Scientist: A lone phenylalanine stands out at this site, on a helix near the start of the target, a phage head-tail adaptor from Pseudomonadota.

The target sequence is MTVFAAAMDRIYANPSMAVAAVWISAATSAERPIRVIRRAPDRITEFGAGRFVSDTMMVDVRLSDLPDPRPGDLIVIGSDSFTIQGEPLRDRERLIWTLDLRPS

The starting minibinder is HRVLREIRRLKRLVKENKPKLPGEKYAQPREVFEAILTALDGGEKQLKEAIRNRKSPYDEKYIKKKREIESGTEYLYEKYELVYNKYINQ

Co-folded model of the target and the binder:
Amino acid sequence: MTVFAAAMDRIYANPSMAVAAVWISAATSAERPIRVIRRAPDRITEFGAGRFVSDTMMVDVRLSDLPDPRPGDLIVIGSDSFTIQGEPLRDRERLIWTLDLRPS
Amino acid sequence: HRVLREIRRLKRLVKENKPKLPGEKYAQPREVFEAILTALDGGEKQLKEAIRNRKSPYDEKYIKKKREIESGTEYLYEKYELVYNKYINQ
Repeated sequence: MTVFAAAMDRIYANPSMAVAAVWISAATSAERPIRVIRRAPDRITEFGAGRFVSDTMMVDVRLSDLPDPRPGDLIVIGSDSFTIQGEPLRDRERLIWTLDLRPS
Repeated sequence: HRVLREIRRLKRLVKENKPKLPGEKYAQPREVFEAILTALDGGEKQLKEAIRNRKSPYDEKYIKKKREIESGTEYLYEKYELVYNKYINQ
């Protein structure tokens, strides 16, 4: 996504959009500082009379910032620790991973 | 052209709502809108160029560029919504 690359840099650097986190490999214990954008609870849907249906914490991180996230890896945001559930979803057009996080 | 209309619609939404983020208090979310507008201007120009240069509606290079720009525009719409919902539509 070359045409949008500069905007993504600006958005991920923006404290109103992204938060600092640390990725920790379950396999190697390697640590990497990253910035993640918490997805909105993905949509207010008509399911259940317009009720908000998502309890899943999903975050986006750029492919360039985190090359190889795996199920079971940890994401630490402030004092909160999360475990990546399932396979990270790669979006090659948007150049991001979407991570499904559960509290650890 | 549907993707051009989507780009232009998002540009109008962002421009319409940017004045609702005034002053130093809202400088950070306003900067997100500025980044979005810059990207949409670039995307629109590249899409127009791809349309002009395509050999046919089925030109693989054109289809790939259109898909890239459509996907990026949709992602920017999601970022616009995050700012709008958190800072404007409270």

How do they meet?

Colleague: The structures and outcomes here are all computed predictions, not experimental measurements. The binder's second helix lies along the target from Val3 to Met17. Its third helix covers the target's Phe4, Met8 and Met17 and reaches the charged Arg39, Asp60, Glu93 and Arg94. Each design is compared with the template, the best one so far.

Scientist: What does Gln28Leu do in the binder's second helix?

Colleague: It ranks far worse. Gln28 makes a backbone hydrogen bond to the target's Asn14 and rests against Pro15, whereas leucine finds no stable contact. The binder also loses Glu31's salt bridge to target Arg10 and Tyr75's hydrogen bond to target Asp60, though its Val83 now meets target Met17. Such scattered changes suggest a shifted pose.

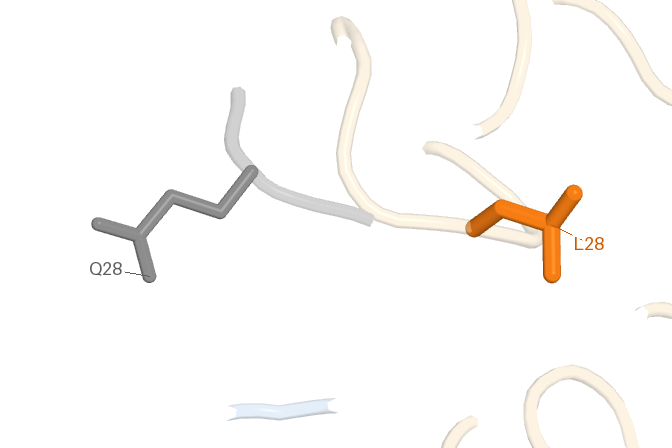
Gln28Leu, with the old binder overlaid on the new pose, the old side chain gray and the new orange; target residues, blue in close-ups, are too distant to appear. Dashes in these pictures mark polar contacts in a single prediction; only those that persist from model to model count as bonds in the text.

Scientist: And Ile36Thr, in the same helix?

Colleague: Predicted binding is unchanged. Either side chain only grazes the target's Ile11, so there seems little to lose. Isoleucine stays.

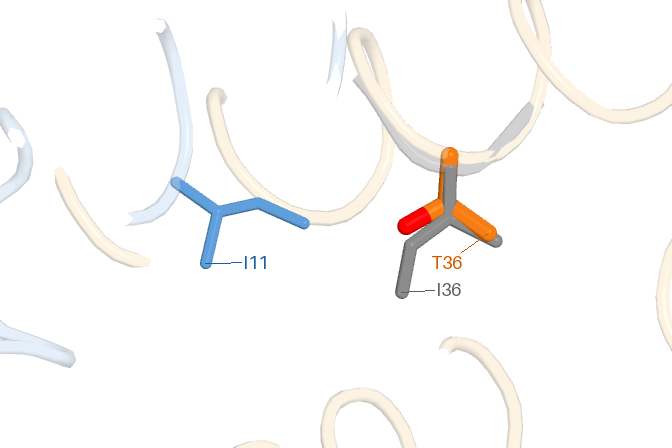
Ile36Thr beside target Ile11.

Scientist: What about Leu82Lys in the third helix?

Colleague: That design ranks better and becomes the template. Leucine touches the target's Met17 and Ala40; lysine keeps Met17 and trades Ala40 for Ile37. Its long carbon chain may supply hydrophobic contact while the charged tip stays near water.

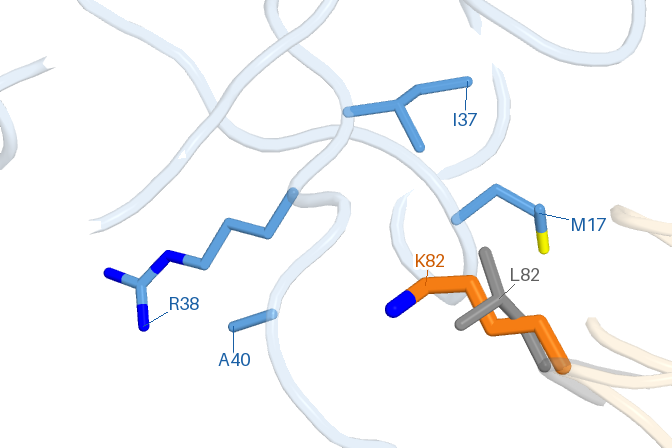
Leu82Lys with target Met17, Ile37, Arg38 and Ala40.

Scientist: How does Gln28Asp fare?

Colleague: Predicted affinity decreases, so glutamine stays. Aspartate preserves the backbone bond to the target's Asn14 but loses Pro15, perhaps because it is shorter. A new contact between binder Ala27 and target Ser16 apparently fails to compensate.

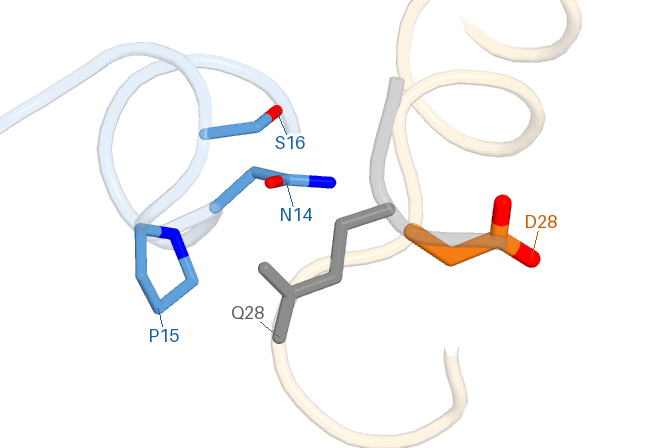
Gln28Asp with target Asn14, Pro15 and Ser16.

Scientist: And Gln28Leu, now with Lys82 in the binder?

Colleague: It again underperforms badly in silico. The contacts with target Asn14 and Pro15 disappear, as does binder Glu31's salt bridge to target Arg10. Leucine seems unable to seat this end of the helix on either template.

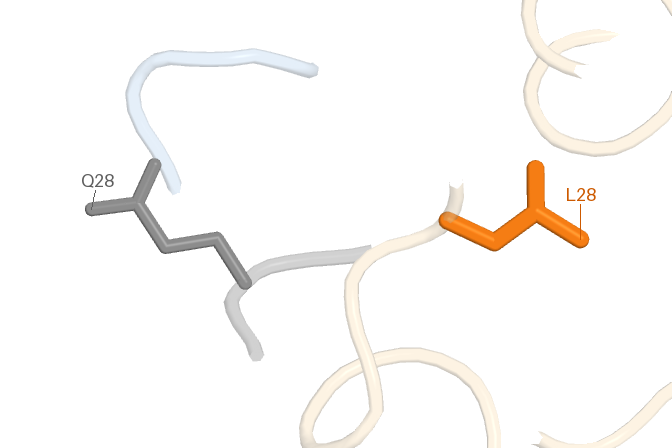
Gln28Leu, with the old binder overlaid on the new pose and no target residue near enough to draw.

Scientist: What happens with Leu76Val in the third helix?

Colleague: It ranks about the same and is not kept. Valine retains the target's Phe4 and adds Met8. Elsewhere, binder Val32, Ile69 and Lys79 gain contacts with target Ile11, Phe4 and Met8, respectively, while binder Gln46 leaves target Val3 and binder Ser71 loosens its hold on target Glu93 and Arg94. The gains and losses may cancel.

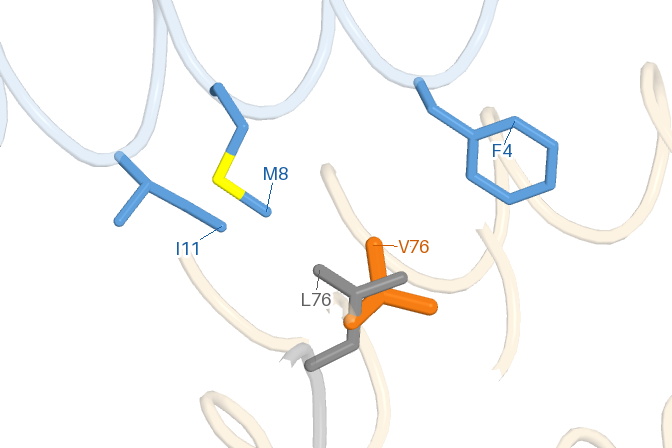
Leu76Val with target Phe4, Met8 and Ile11.

Scientist: And Ala39Met in the second helix?

Colleague: This mutation is expected to reduce affinity sharply. Alanine sits against the target's Phe4, and methionine reaches Ala7 as well. The contacts alone don't explain the drop, but a long side chain may crowd a close approach between helices.

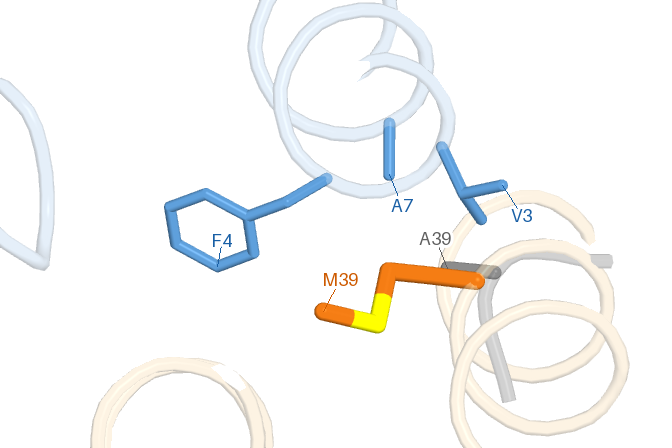
Ala39Met with target Val3, Phe4 and Ala7.

Scientist: What does Glu74Ile do in the third helix?

Colleague: Predicted binding is reduced. Glutamate forms a salt bridge with the target's Arg94, which isoleucine hardly reaches. A branched, nonpolar side chain may be a poor neighbor for that charged group.

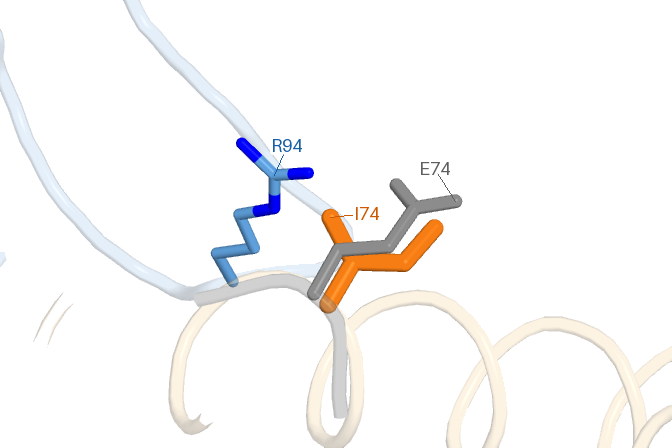
Glu74Ile beside target Arg94.

Scientist: How about Pro29Tyr in the second helix?

Colleague: It ranks worse. Tyrosine leans on the target's Ser16, which proline only brushes, but the binder's Tyr87 loses its own contact with that serine. The bulky ring may be displacing an existing partner.

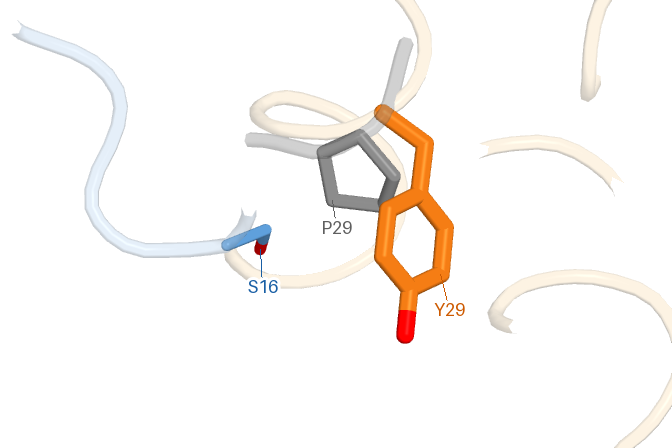
Pro29Tyr beside target Ser16.

Scientist: And Gly72Gln in the third helix?

Colleague: Predicted affinity increases, and the mutation joins Lys82 in the template. Glycine scarcely reaches the target's Met1 and Phe4. Glutamine lies against Phe4 and hydrogen-bonds to the backbone of target Glu93, plausibly filling a gap between helix and loop. Binder Pro29 and Glu68 also settle against target Ser16 and Glu93, respectively, while binder Gln46 leaves target Val3.

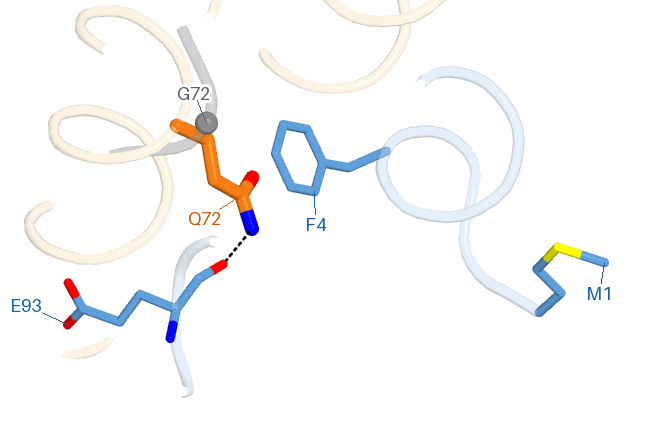
Gly72Gln with target Met1, Phe4 and Glu93.

Scientist: What does Pro29Gln do on this template?

Colleague: Predicted binding holds level, and proline stays. Glutamine only skims the target's Ser16, and binder Tyr87 loses that contact again. That loss alone therefore seems insufficient to explain Pro29Tyr; the ring's bulk may matter more.

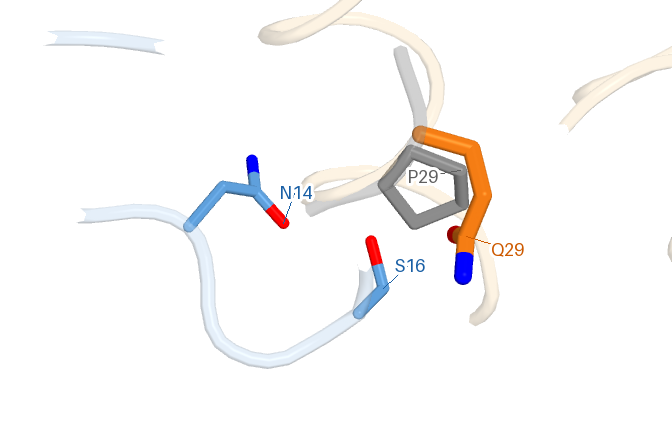
Pro29Gln with target Asn14 and Ser16.

Scientist: And Gln28His?

Colleague: It ranks alongside the template without replacing it. Histidine keeps both the backbone bond to target Asn14 and the contact with Pro15, which may be why it is tolerated where aspartate and leucine are not. Binder Pro29 leaves target Ser16, and binder Glu31 loses its salt bridge to target Arg10, at no evident cost.

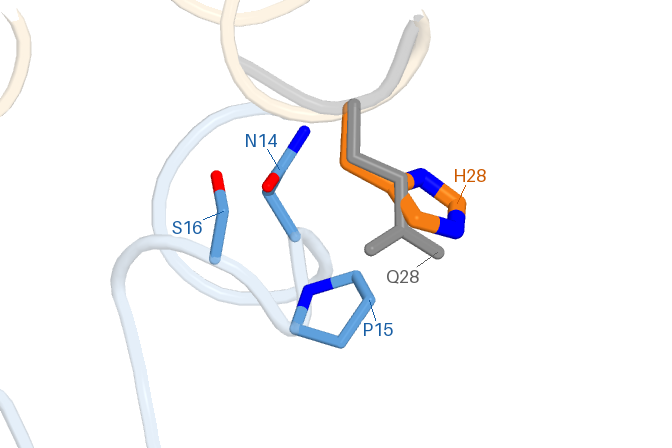
Gln28His with target Asn14, Pro15 and Ser16.

Scientist: What about reversing a third-helix charge with Glu68Lys?

Colleague: Predicted affinity is essentially unchanged. Both residues rest against the target's Glu93, and lysine forms no salt bridge despite its complementary charge. Binder Ser71 loses its hydrogen bond to that glutamate. The template stands.

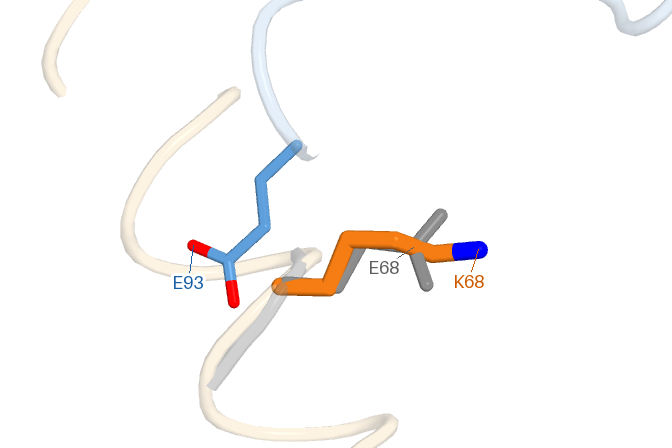
Glu68Lys beside target Glu93.

Scientist: How does Lys82Gly compare?

Colleague: It performs about equally in silico, and lysine is retained. In this template, lysine touches the target's Met17 and Ile37 and hydrogen-bonds to the Arg38 backbone. Glycine gives all that up, and binder Ser71's hydrogen bond to target Glu93 goes too. The contacts don't explain this tolerance, given the earlier gain from lysine.

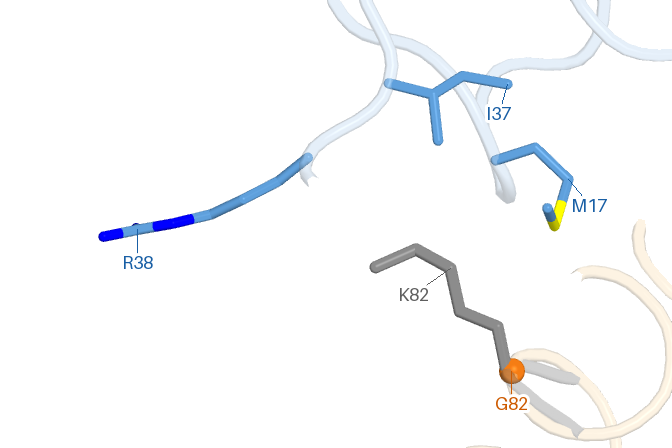
Lys82Gly with target Met17, Ile37 and Arg38.

Scientist: And Thr38Trp in the second helix?

Colleague: The ranking hardly moves, so threonine stays. Its hydrogen bond to the target's Arg10 gives way to a ring spread over Val3, Ala6, Ala7 and Arg10. Binder Glu31 loses its salt bridge, and binder Ala35 shifts from target Arg10 to Ile11. Broader packing may merely offset the lost polar bonds.

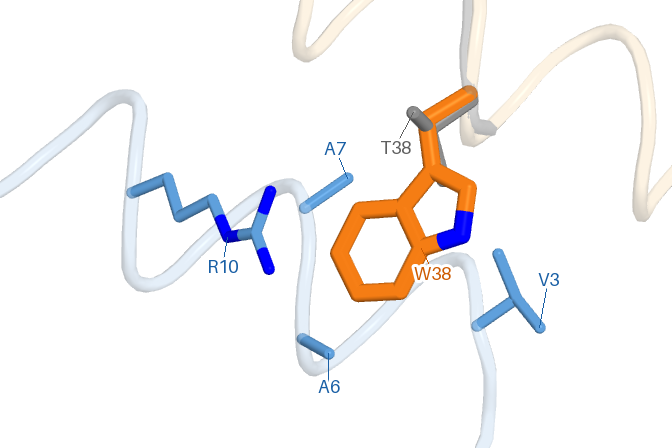
Thr38Trp with target Val3, Ala6, Ala7 and Arg10.

Scientist: What does Lys82Gln do?

Colleague: It leaves predicted binding unchanged and is not adopted. Glutamine keeps the target's Met17 but loses Ile37 and Arg38, and binder Ser71 again loses its hydrogen bond to target Glu93. With glycine also tolerated, the earlier gain may owe more to removing leucine than to adding lysine.

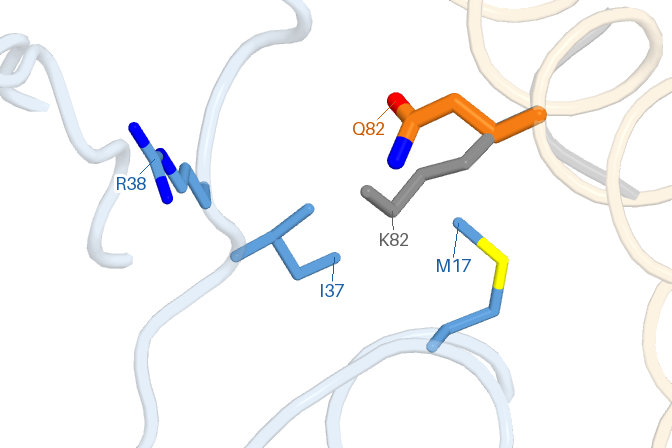
Lys82Gln with target Met17, Ile37 and Arg38.

Scientist: And Glu74Gln?

Colleague: This design ranks about the same, so glutamate remains. Like isoleucine, glutamine loses the salt bridge and only grazes the target's Arg94. Polarity may thus matter more than the bridge itself, although the two mutations are made on different templates.

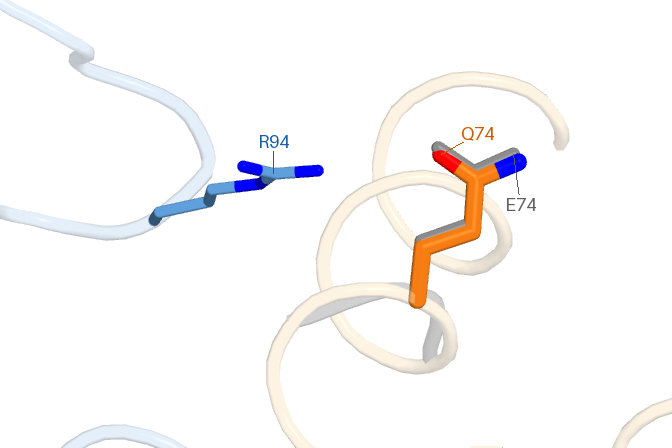
Glu74Gln beside target Arg94.

Scientist: What about Gly42Ala in the second helix?

Colleague: No real change in affinity is expected. The added methyl meets the target's Val3, which glycine barely reaches, but that contact is probably too small to matter. Glycine stays.

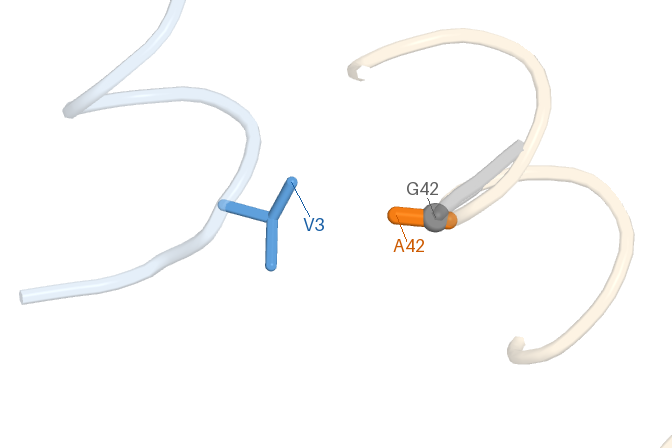
Gly42Ala beside target Val3.

Scientist: And Ser71Val in the third helix?

Colleague: It matches the template in silico and is not carried forward. Serine hydrogen-bonds to the target's Glu93 and Arg94; valine simply rests against both, and binder Glu68 loses touch with that glutamate. Packing may substitute for hydrogen bonds that water can also supply.

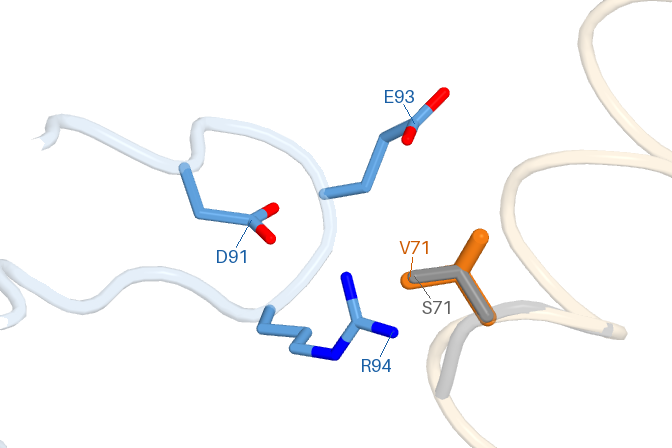
Ser71Val with target Asp91, Glu93 and Arg94.

Scientist: Which design is best overall?

Colleague: The one carrying Leu82Lys and Gly72Gln. It ranks far better than the start, and its interface is predicted with confidence.

Its sequence is HRVLREIRRLKRLVKENKPKLPGEKYAQPREVFEAILTALDGGEKQLKEAIRNRKSPYDEKYIKKKREIESQTEYLYEKYEKVYNKYINQ

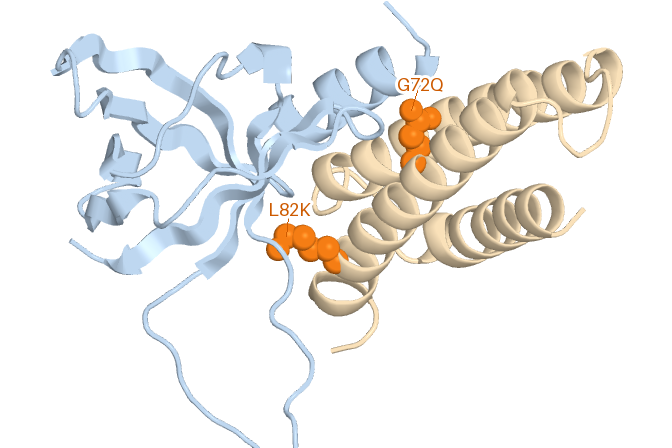
The final complex, with the target pale blue, the binder pale orange and the Leu82Lys and Gly72Gln side chains as orange spheres.

Scientist: So what does this target want from a binder?

Colleague: The predictions favor glutamine or histidine at binder position 28, against the target's Asn14 and Pro15, and glutamine at 72, spanning target Phe4 and the Glu93 backbone. They favor a small residue at binder position 39, a polar one at 74, and lysine over leucine at 82, where glutamine and glycine do about as well as lysine.

In the modelled interface, binder Tyr75 nestles among target Met8, Arg94 and Ile96 and hydrogen-bonds to Tyr12 and Asp60. Binder Val32 and Lys79 cover target Met17, and binder Glu78 pairs with target Arg39. These positions are never mutated, so their importance is inferred from structure alone. At binder position 76, either leucine or valine covers target Phe4.

The predictions argue against leucine or aspartate at binder position 28, tyrosine at 29, methionine at 39 and isoleucine at 74. They also caution against adding bulk just to touch more of the target, since a broader contact can rank no better, or far worse.